Designing a minibinder for a bacterial phosphotyrosine protein phosphatase

A tyrosine sits beside a proline at the start of a helix, in a site shared with a second tyrosine and several lysines. The target is a bacterial phosphotyrosine protein phosphatase I domain-containing protein, and the binder is a helical protein of 78 residues. All structures and outcomes here come from computer prediction, and real binding may differ.

Target sequence: MKKVLVVCTGNSCRSQMVEGFLCNLGFDVKSAGVESHGLNPYAVKVMKEINIDISTHKSKTINTLEIGVFDIMITVCDSAKETCPNILSITTKIHKSFKDPATASGSYDEKLQLYREVRDQIDIFCRQFSNEYSSVE

Starting binder: RIRRLRDPISELERLYRRYRRDDDRERAWREVKRLMRRLIERYGLEEARPILEYDDEGDRDDIFELLLDILRDYIRRW

Modelled complex:
Amino acid sequence: MKKVLVVCTGNSCRSQMVEGFLCNLGFDVKSAGVESHGLNPYAVKVMKEINIDISTHKSKTINTLEIGVFDIMITVCDSAKETCPNILSITTKIHKSFKDPATASGSYDEKLQLYREVRDQIDIFCRQFSNEYSSVE
Amino acid sequence: RIRRLRDPISELERLYRRYRRDDDRERAWREVKRLMRRLIERYGLEEARPILEYDDEGDRDDIFELLLDILRDYIRRW
């Protein structure tokens, strides 16, 4: 079974959503950040709307993980791709940039809508990922 | 019974009004966290748990609205 590492800058929103979706699809997945910014409560809210509970997830840095056990690394923001250490033991590296929903402006409803849109884009990516890697068996 | 489930919404709305009008905004914010801790323990409202560690002062008005949404969703499920 392939082990997946998902990396974002702060491990608060986008990488946590990817972890939630991939775990729900049956993958052995962990997420981490270059930094630890805490779990984003808006991310928890919008994931719960589609019945994926990430409320117990922890924001953590890459150096808290044993990196050598991972087969696939997914970077989900451009700054993580640039600042993440080059990990030679991981031979499959995938990059898919998603907009940072924390940059939203406007009313609460408008901000929440951006979190939902990013969540839905991540859902599509994770389903495509699952199809590609489950078929490689 | 339904009225008991609505009491947290009214209490949160009261705390939000205090937060906006009261010079002691940090005290009102501490009371929000205390309320959320009680709701997590009593009703299993785990969606609110990240709030206990979240401390971005510039985002607190949005957090009040988020917590109201969480509570309203919770009441609909019961």

Every change is to the binder and is made on the running best, at first the starting binder.

Problem: After Y54A/I63V, how well is this binder predicted to bind?

Solution: Probably far less well than before. Binder Tyr54 in helix 3 rests on target Pro41, and Ile63 in helix 4 on target Tyr42. Both replacements are smaller, which may leave these rings poorly covered. No reliable complex is predicted, and the changes are dropped.

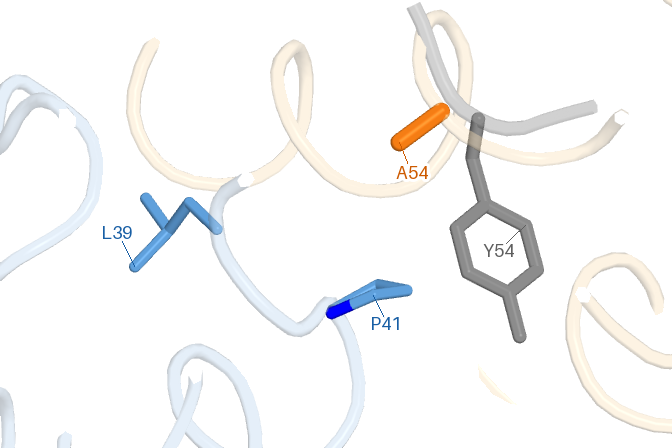
Y54A laid onto the earlier pose near target Leu39 and Pro41, with the old side chain gray, the new one orange and target residues blue. In every panel, a dashed line is a polar contact in that particular model; a bond that most other predictions lack is treated as absent in the text.

Problem: True or false: I63W/E65I/L66R is predicted to outperform the running best.

Solution: False, it should fall far short, and the model cannot place it with confidence. Binder Leu66 lies among target Pro41, Tyr42, Lys45 and Tyr108, an awkward spot for a charged arginine. The contacts of Ile63 with target Tyr42 and Glu65 with target Tyr108 are altered too, so the blame cannot be assigned.

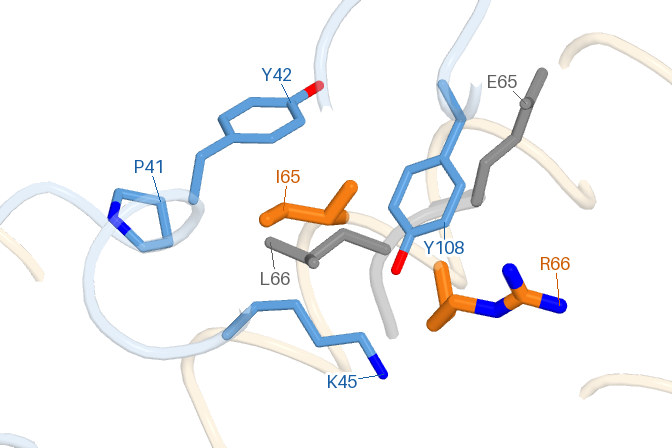
L66R and E65I with target Pro41, Tyr42, Lys45 and Tyr108.

Problem: Can I make E46Y/P50N without losing predicted binding?

Solution: No, binding likely drops. Binder position 46 only grazes target Ser55 either way. Asn50 keeps the proline's contacts with target Leu39 and Pro41 and adds a hydrogen bond to the Leu39 backbone. Binder Tyr54 and Asp62 also gain contacts, but Ile51 leaves target Pro41 and Asp59 leaves target Tyr42. An added hydrogen bond does not guarantee a better design.

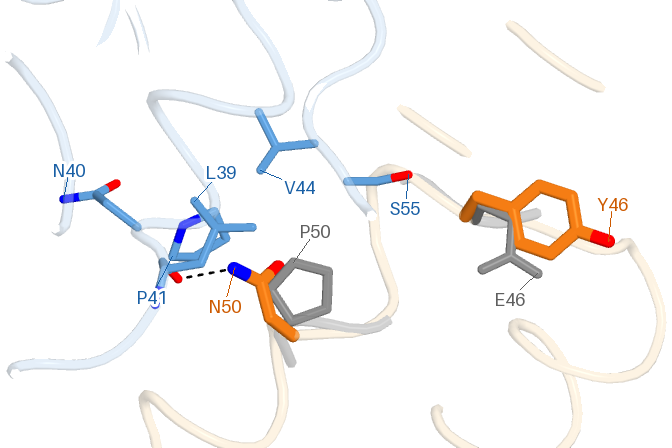
P50N and E46Y near target Leu39, Pro41 and Ser55.

Problem: Assume R38E/P50A/W78Q were introduced. Is binding predicted to drop?

Solution: No, it is predicted to rise, and this becomes the running best. Binder Ala50 keeps target Pro41 but gives up Leu39, while Asp59 and Ile63 slip off target Tyr42. Positions 38 and 78 have no lasting target contact before or after. The contacts do not explain the gain, though alanine generally suits a helix better than proline.

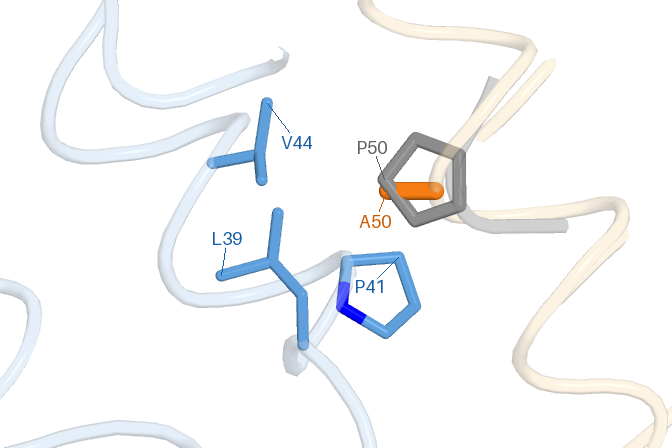
P50A beside target Leu39, Pro41 and Val44.

Problem: Is E47K/D62E/E65Y expected to bind less well than the running best?

Solution: Yes, far less well, with no dependable pose. Binder Glu47 touches target Val44 and forms a salt bridge with Lys48, which a lysine would be expected to repel. Lengthening Asp62 may also upset its hydrogen bond to target Tyr42 and salt bridge to Lys111, while Tyr65 puts a bulky ring next to target Tyr108.

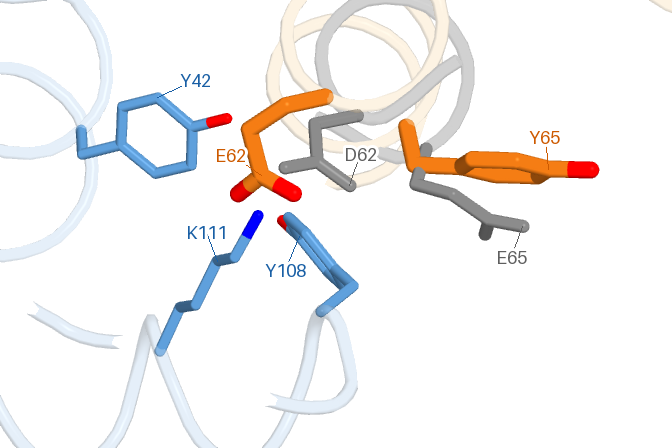
D62E and E65Y laid onto the earlier pose near target Tyr42, Tyr108 and Lys111.

Problem: What does I51F/Y54M/E65R do to predicted affinity?

Solution: It reduces it sharply. Binder Phe51 and Met54 still touch target Pro41. Arg65 stays on target Tyr108 and adds a salt bridge to Asp109, though binder Asp69 stops packing against Tyr108. These contacts hardly account for so large a loss, but the new side chains may fit the proline less snugly.

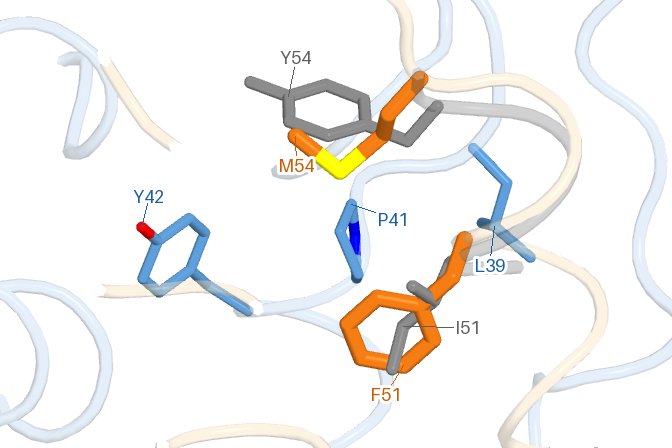
Y54M and I51F around target Leu39, Pro41 and Tyr42.

Problem: How well should the binder hold its target after E46K/E47K/D69E?

Solution: Probably much less well, and its placement becomes uncertain. Binder position 46 has only glancing contacts, but the pair of new lysines brings positive charge toward target Lys48. Asp69 lies against target Lys45 and Tyr108 and hydrogen bonds to the latter, a fit that the longer glutamate may miss.

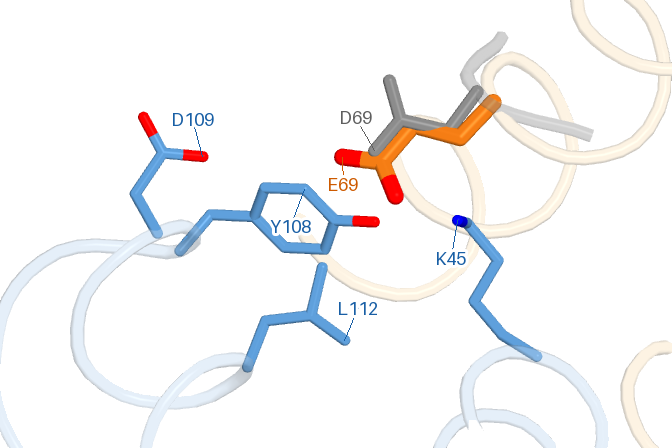
D69E laid onto the earlier pose near target Lys45 and Tyr108.

Problem: True or false: A50P/E65R/L66A would beat the running best in predicted binding.

Solution: False, it would do far worse, with no trustworthy complex. Binder position 50 returns to proline beside target Pro41, and position 65 changes charge beside target Tyr108. The likeliest trouble is Ala66, which seems too short to fill the leucine's place between the target's tyrosines.

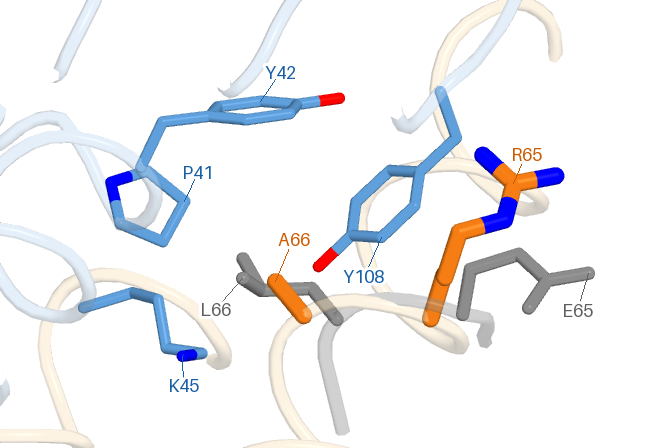
L66A and E65R laid onto the earlier pose with target Pro41, Tyr42, Lys45 and Tyr108.

Problem: Going by the predictions, can I order E47S/E65R without worrying about binding?

Solution: No, binding likely drops steeply, and the model finds no convincing pose. Serine lacks the reach and charge that binder Glu47 offers target Val44 and Lys48. This suggests that losing the acid is costly even without a repelling lysine, although Arg65, beside target Tyr108, could contribute.

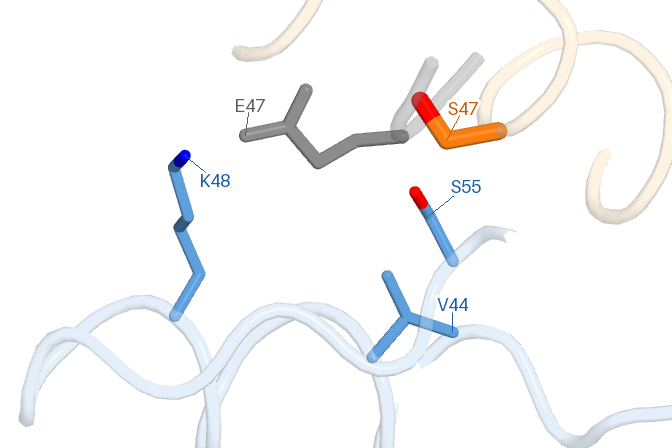
E47S near target Val44, Lys48 and Ser55.

Problem: Suppose A50S/D62T/E65D were introduced. Does predicted binding fall?

Solution: Yes, by a wide margin, leaving no reliable pose. Binder Asp62 links target Tyr42, Tyr108 and Lys111, and threonine cannot supply its salt bridge. Ser50 is more polar against target Pro41, and Asp65 has less reach toward target Tyr108. All three replacements also tend to weaken helices relative to alanine or glutamate.

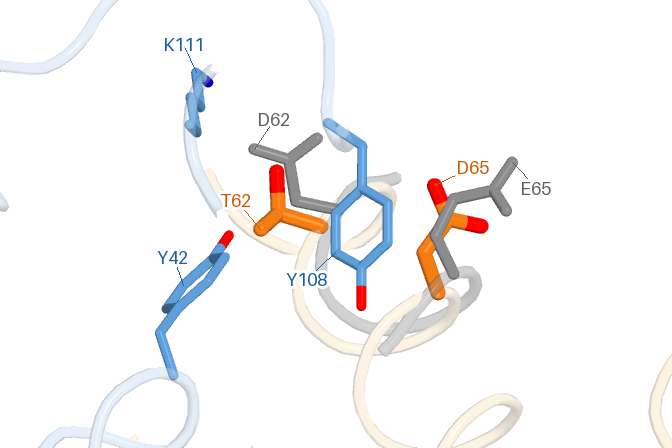
D62T and E65D laid onto the earlier pose near target Tyr42, Tyr108 and Lys111.

Problem: Is E47W/D69W/D73Q modelled as a weaker binder than the running best?

Solution: Yes, much weaker, and it cannot be placed with any certainty. The binder loses Glu47, paired with target Lys48, Asp73, paired with Lys45, and Asp69, hydrogen bonded to Tyr108. Large neutral rings and an amide are probably poor substitutes for acids on this positively charged patch.

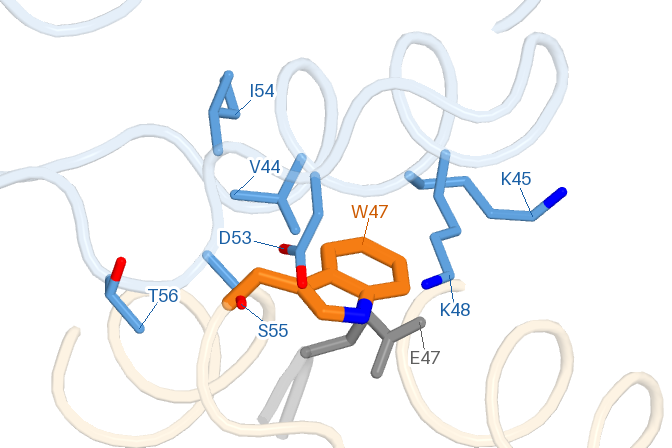
E47W laid onto the earlier pose near target Val44, Lys45 and Lys48.

Problem: What is I63F/E65R expected to do to affinity?

Solution: It should raise it, and this becomes the running best. Binder Ile63 only brushes target Pro41, whereas Phe63 lies against both Pro41 and Tyr42, plausibly because a broad ring covers them better. Arg65 keeps target Tyr108 and pairs with Asp109, and binder Tyr54 now reaches target Gly38 and Asn40. Neither change earns the credit alone, but the result suggests that the earlier designs with Arg65 suffered from their other changes.

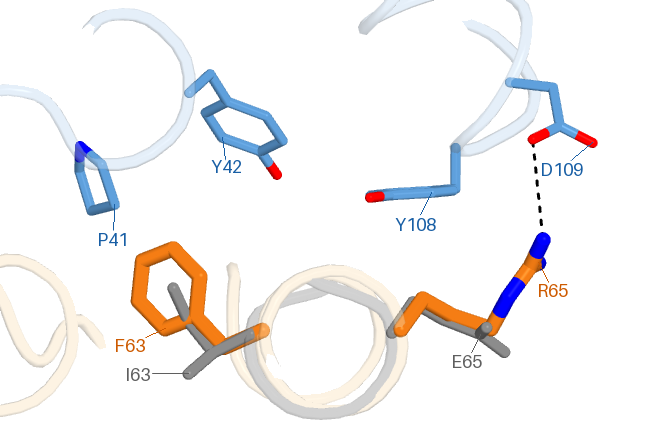
E65R and I63F with target Pro41, Tyr42, Tyr108 and Asp109.

Problem: After R4S/I9L/R42E, how strong is the predicted binding?

Solution: Probably about as strong as before, so the running best stays. These binder positions, in the opening loop and helices 1 and 2, make no persistent target contact before or after. Binder Asp62 stops packing against target Tyr42, with little apparent effect.

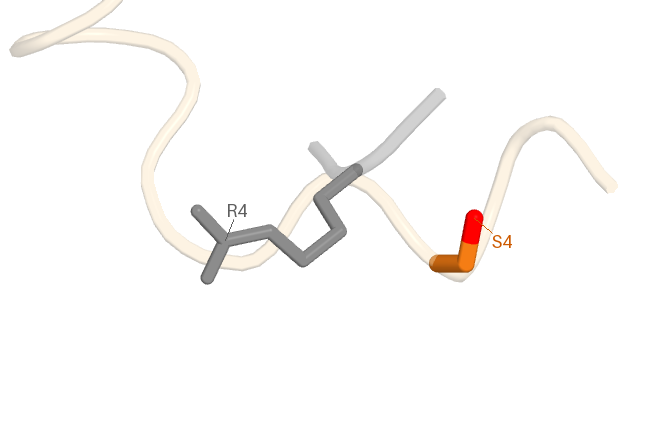
R4S, with the old binder laid onto the new pose and no target residue close enough to draw.

Problem: True or false: R3E/A28V/D59E should outperform the running best in the model.

Solution: True, and it becomes the running best. Binder Asp59 has no stable contact at this stage, but the longer Glu59 hydrogen bonds to target Tyr42 and forms a salt bridge with Lys111. Binder Asp62 lets go of Tyr42 in turn. The extra reach is a plausible cause, though Glu3 and Val28, both off the interface, may help indirectly.

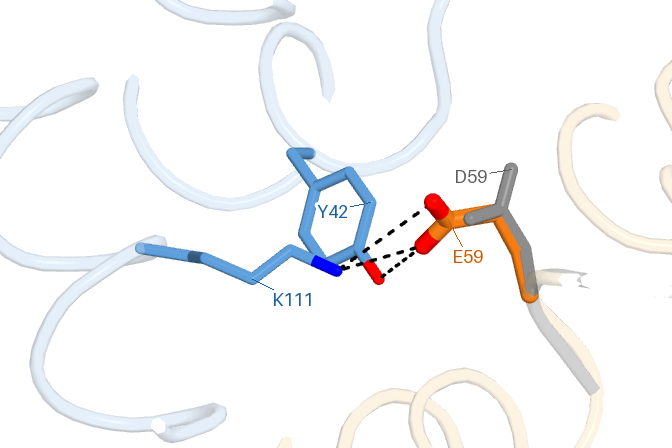
D59E with target Tyr42 and Lys111.

Problem: Can I make R65N/D69N/D73H and expect to keep binding?

Solution: No, a large drop is predicted. Binder Asn65 stays on target Tyr108 but loses the Asp109 salt bridge, Asn69 loses the hydrogen bond to Tyr108, and His73 no longer pairs with target Lys45. Binder Ala50 also leaves target Pro41, and Phe63 leaves Tyr42. New contacts from Glu59 and Asp62 to that tyrosine apparently cannot make up for these losses.

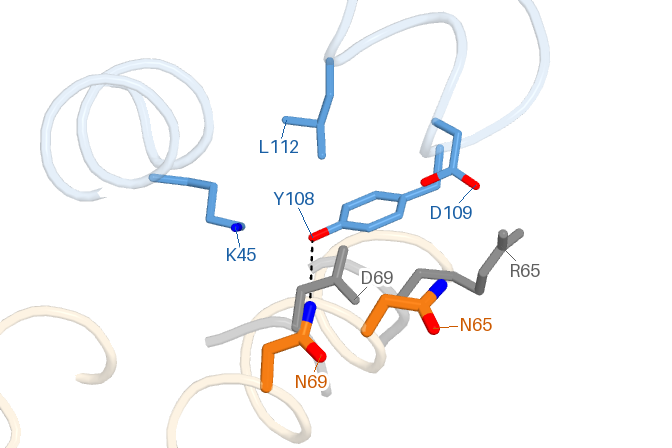
D69N and R65N near target Lys45, Tyr108 and Asp109.

Problem: With I51L/R60M introduced, is binding predicted to drop?

Solution: Yes, greatly. Binder Leu51 still touches target Pro41, and position 60 remains out of steady contact. Yet Phe63 leaves Pro41, and Glu59 loses target Tyr42 and Lys111, while Glu47, Tyr54 and Asp69 gain contacts. A different branching at position 51, or the loss of Arg60, may shift how the helices sit.

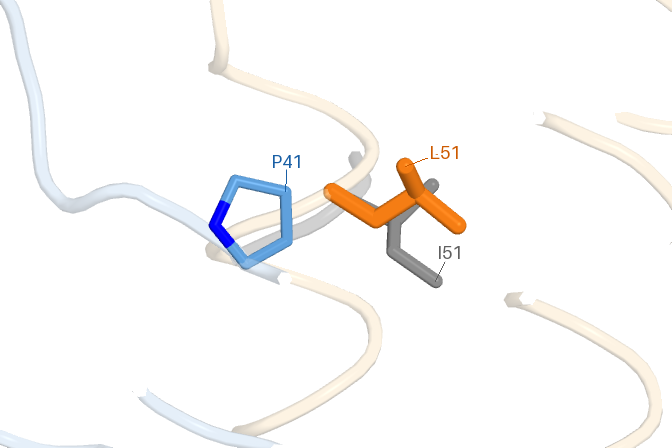
I51L beside target Pro41.

The best design overall combines R38E/P50A/W78Q, I63F/E65R and R3E/A28V/D59E. It is predicted to bind far better than the starting binder, with a confidently modelled interface.

Final binder: RIERLRDPISELERLYRRYRRDDDRERVWREVKRLMRELIERYGLEEARAILEYDDEGERDDFFRLLLDILRDYIRRQ

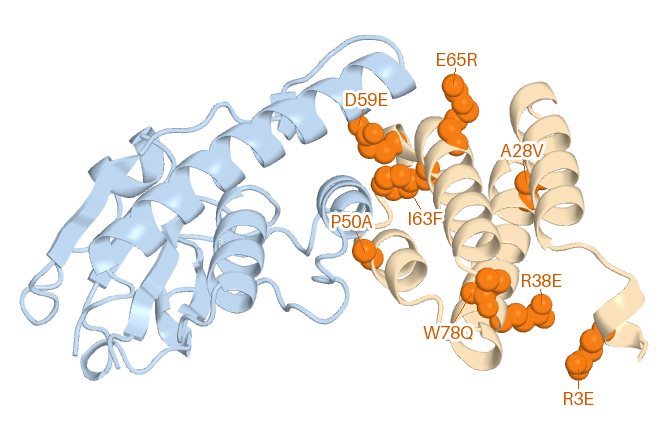
The final complex, with the target pale blue, the binder pale orange and side chains that differ from the start as orange spheres.

The predictions favor a nonpolar center built from binder helices 3 and 4. Ala50, Ile51, Tyr54, Phe63 and Leu66 surround target Pro41, with Phe63 and Leu66 also covering Tyr42, and Leu66 reaching Lys45 and Tyr108.

Around this center they favor matched charges of suitable length. Binder Glu47 faces target Lys48, Asp73 pairs with Lys45, Glu59 and Asp62 with Lys111, and Arg65 with Asp109. Binder Glu59 and Asp69 also hydrogen bond to target Tyr42 and Tyr108, respectively.

The predictions argue against shrinking or charging the binder's Leu66, replacing Ile51 or Tyr54, and altering the acids at 47, 62, 69 and 73. Every design here carries several changes, so the case for any single position remains an inference.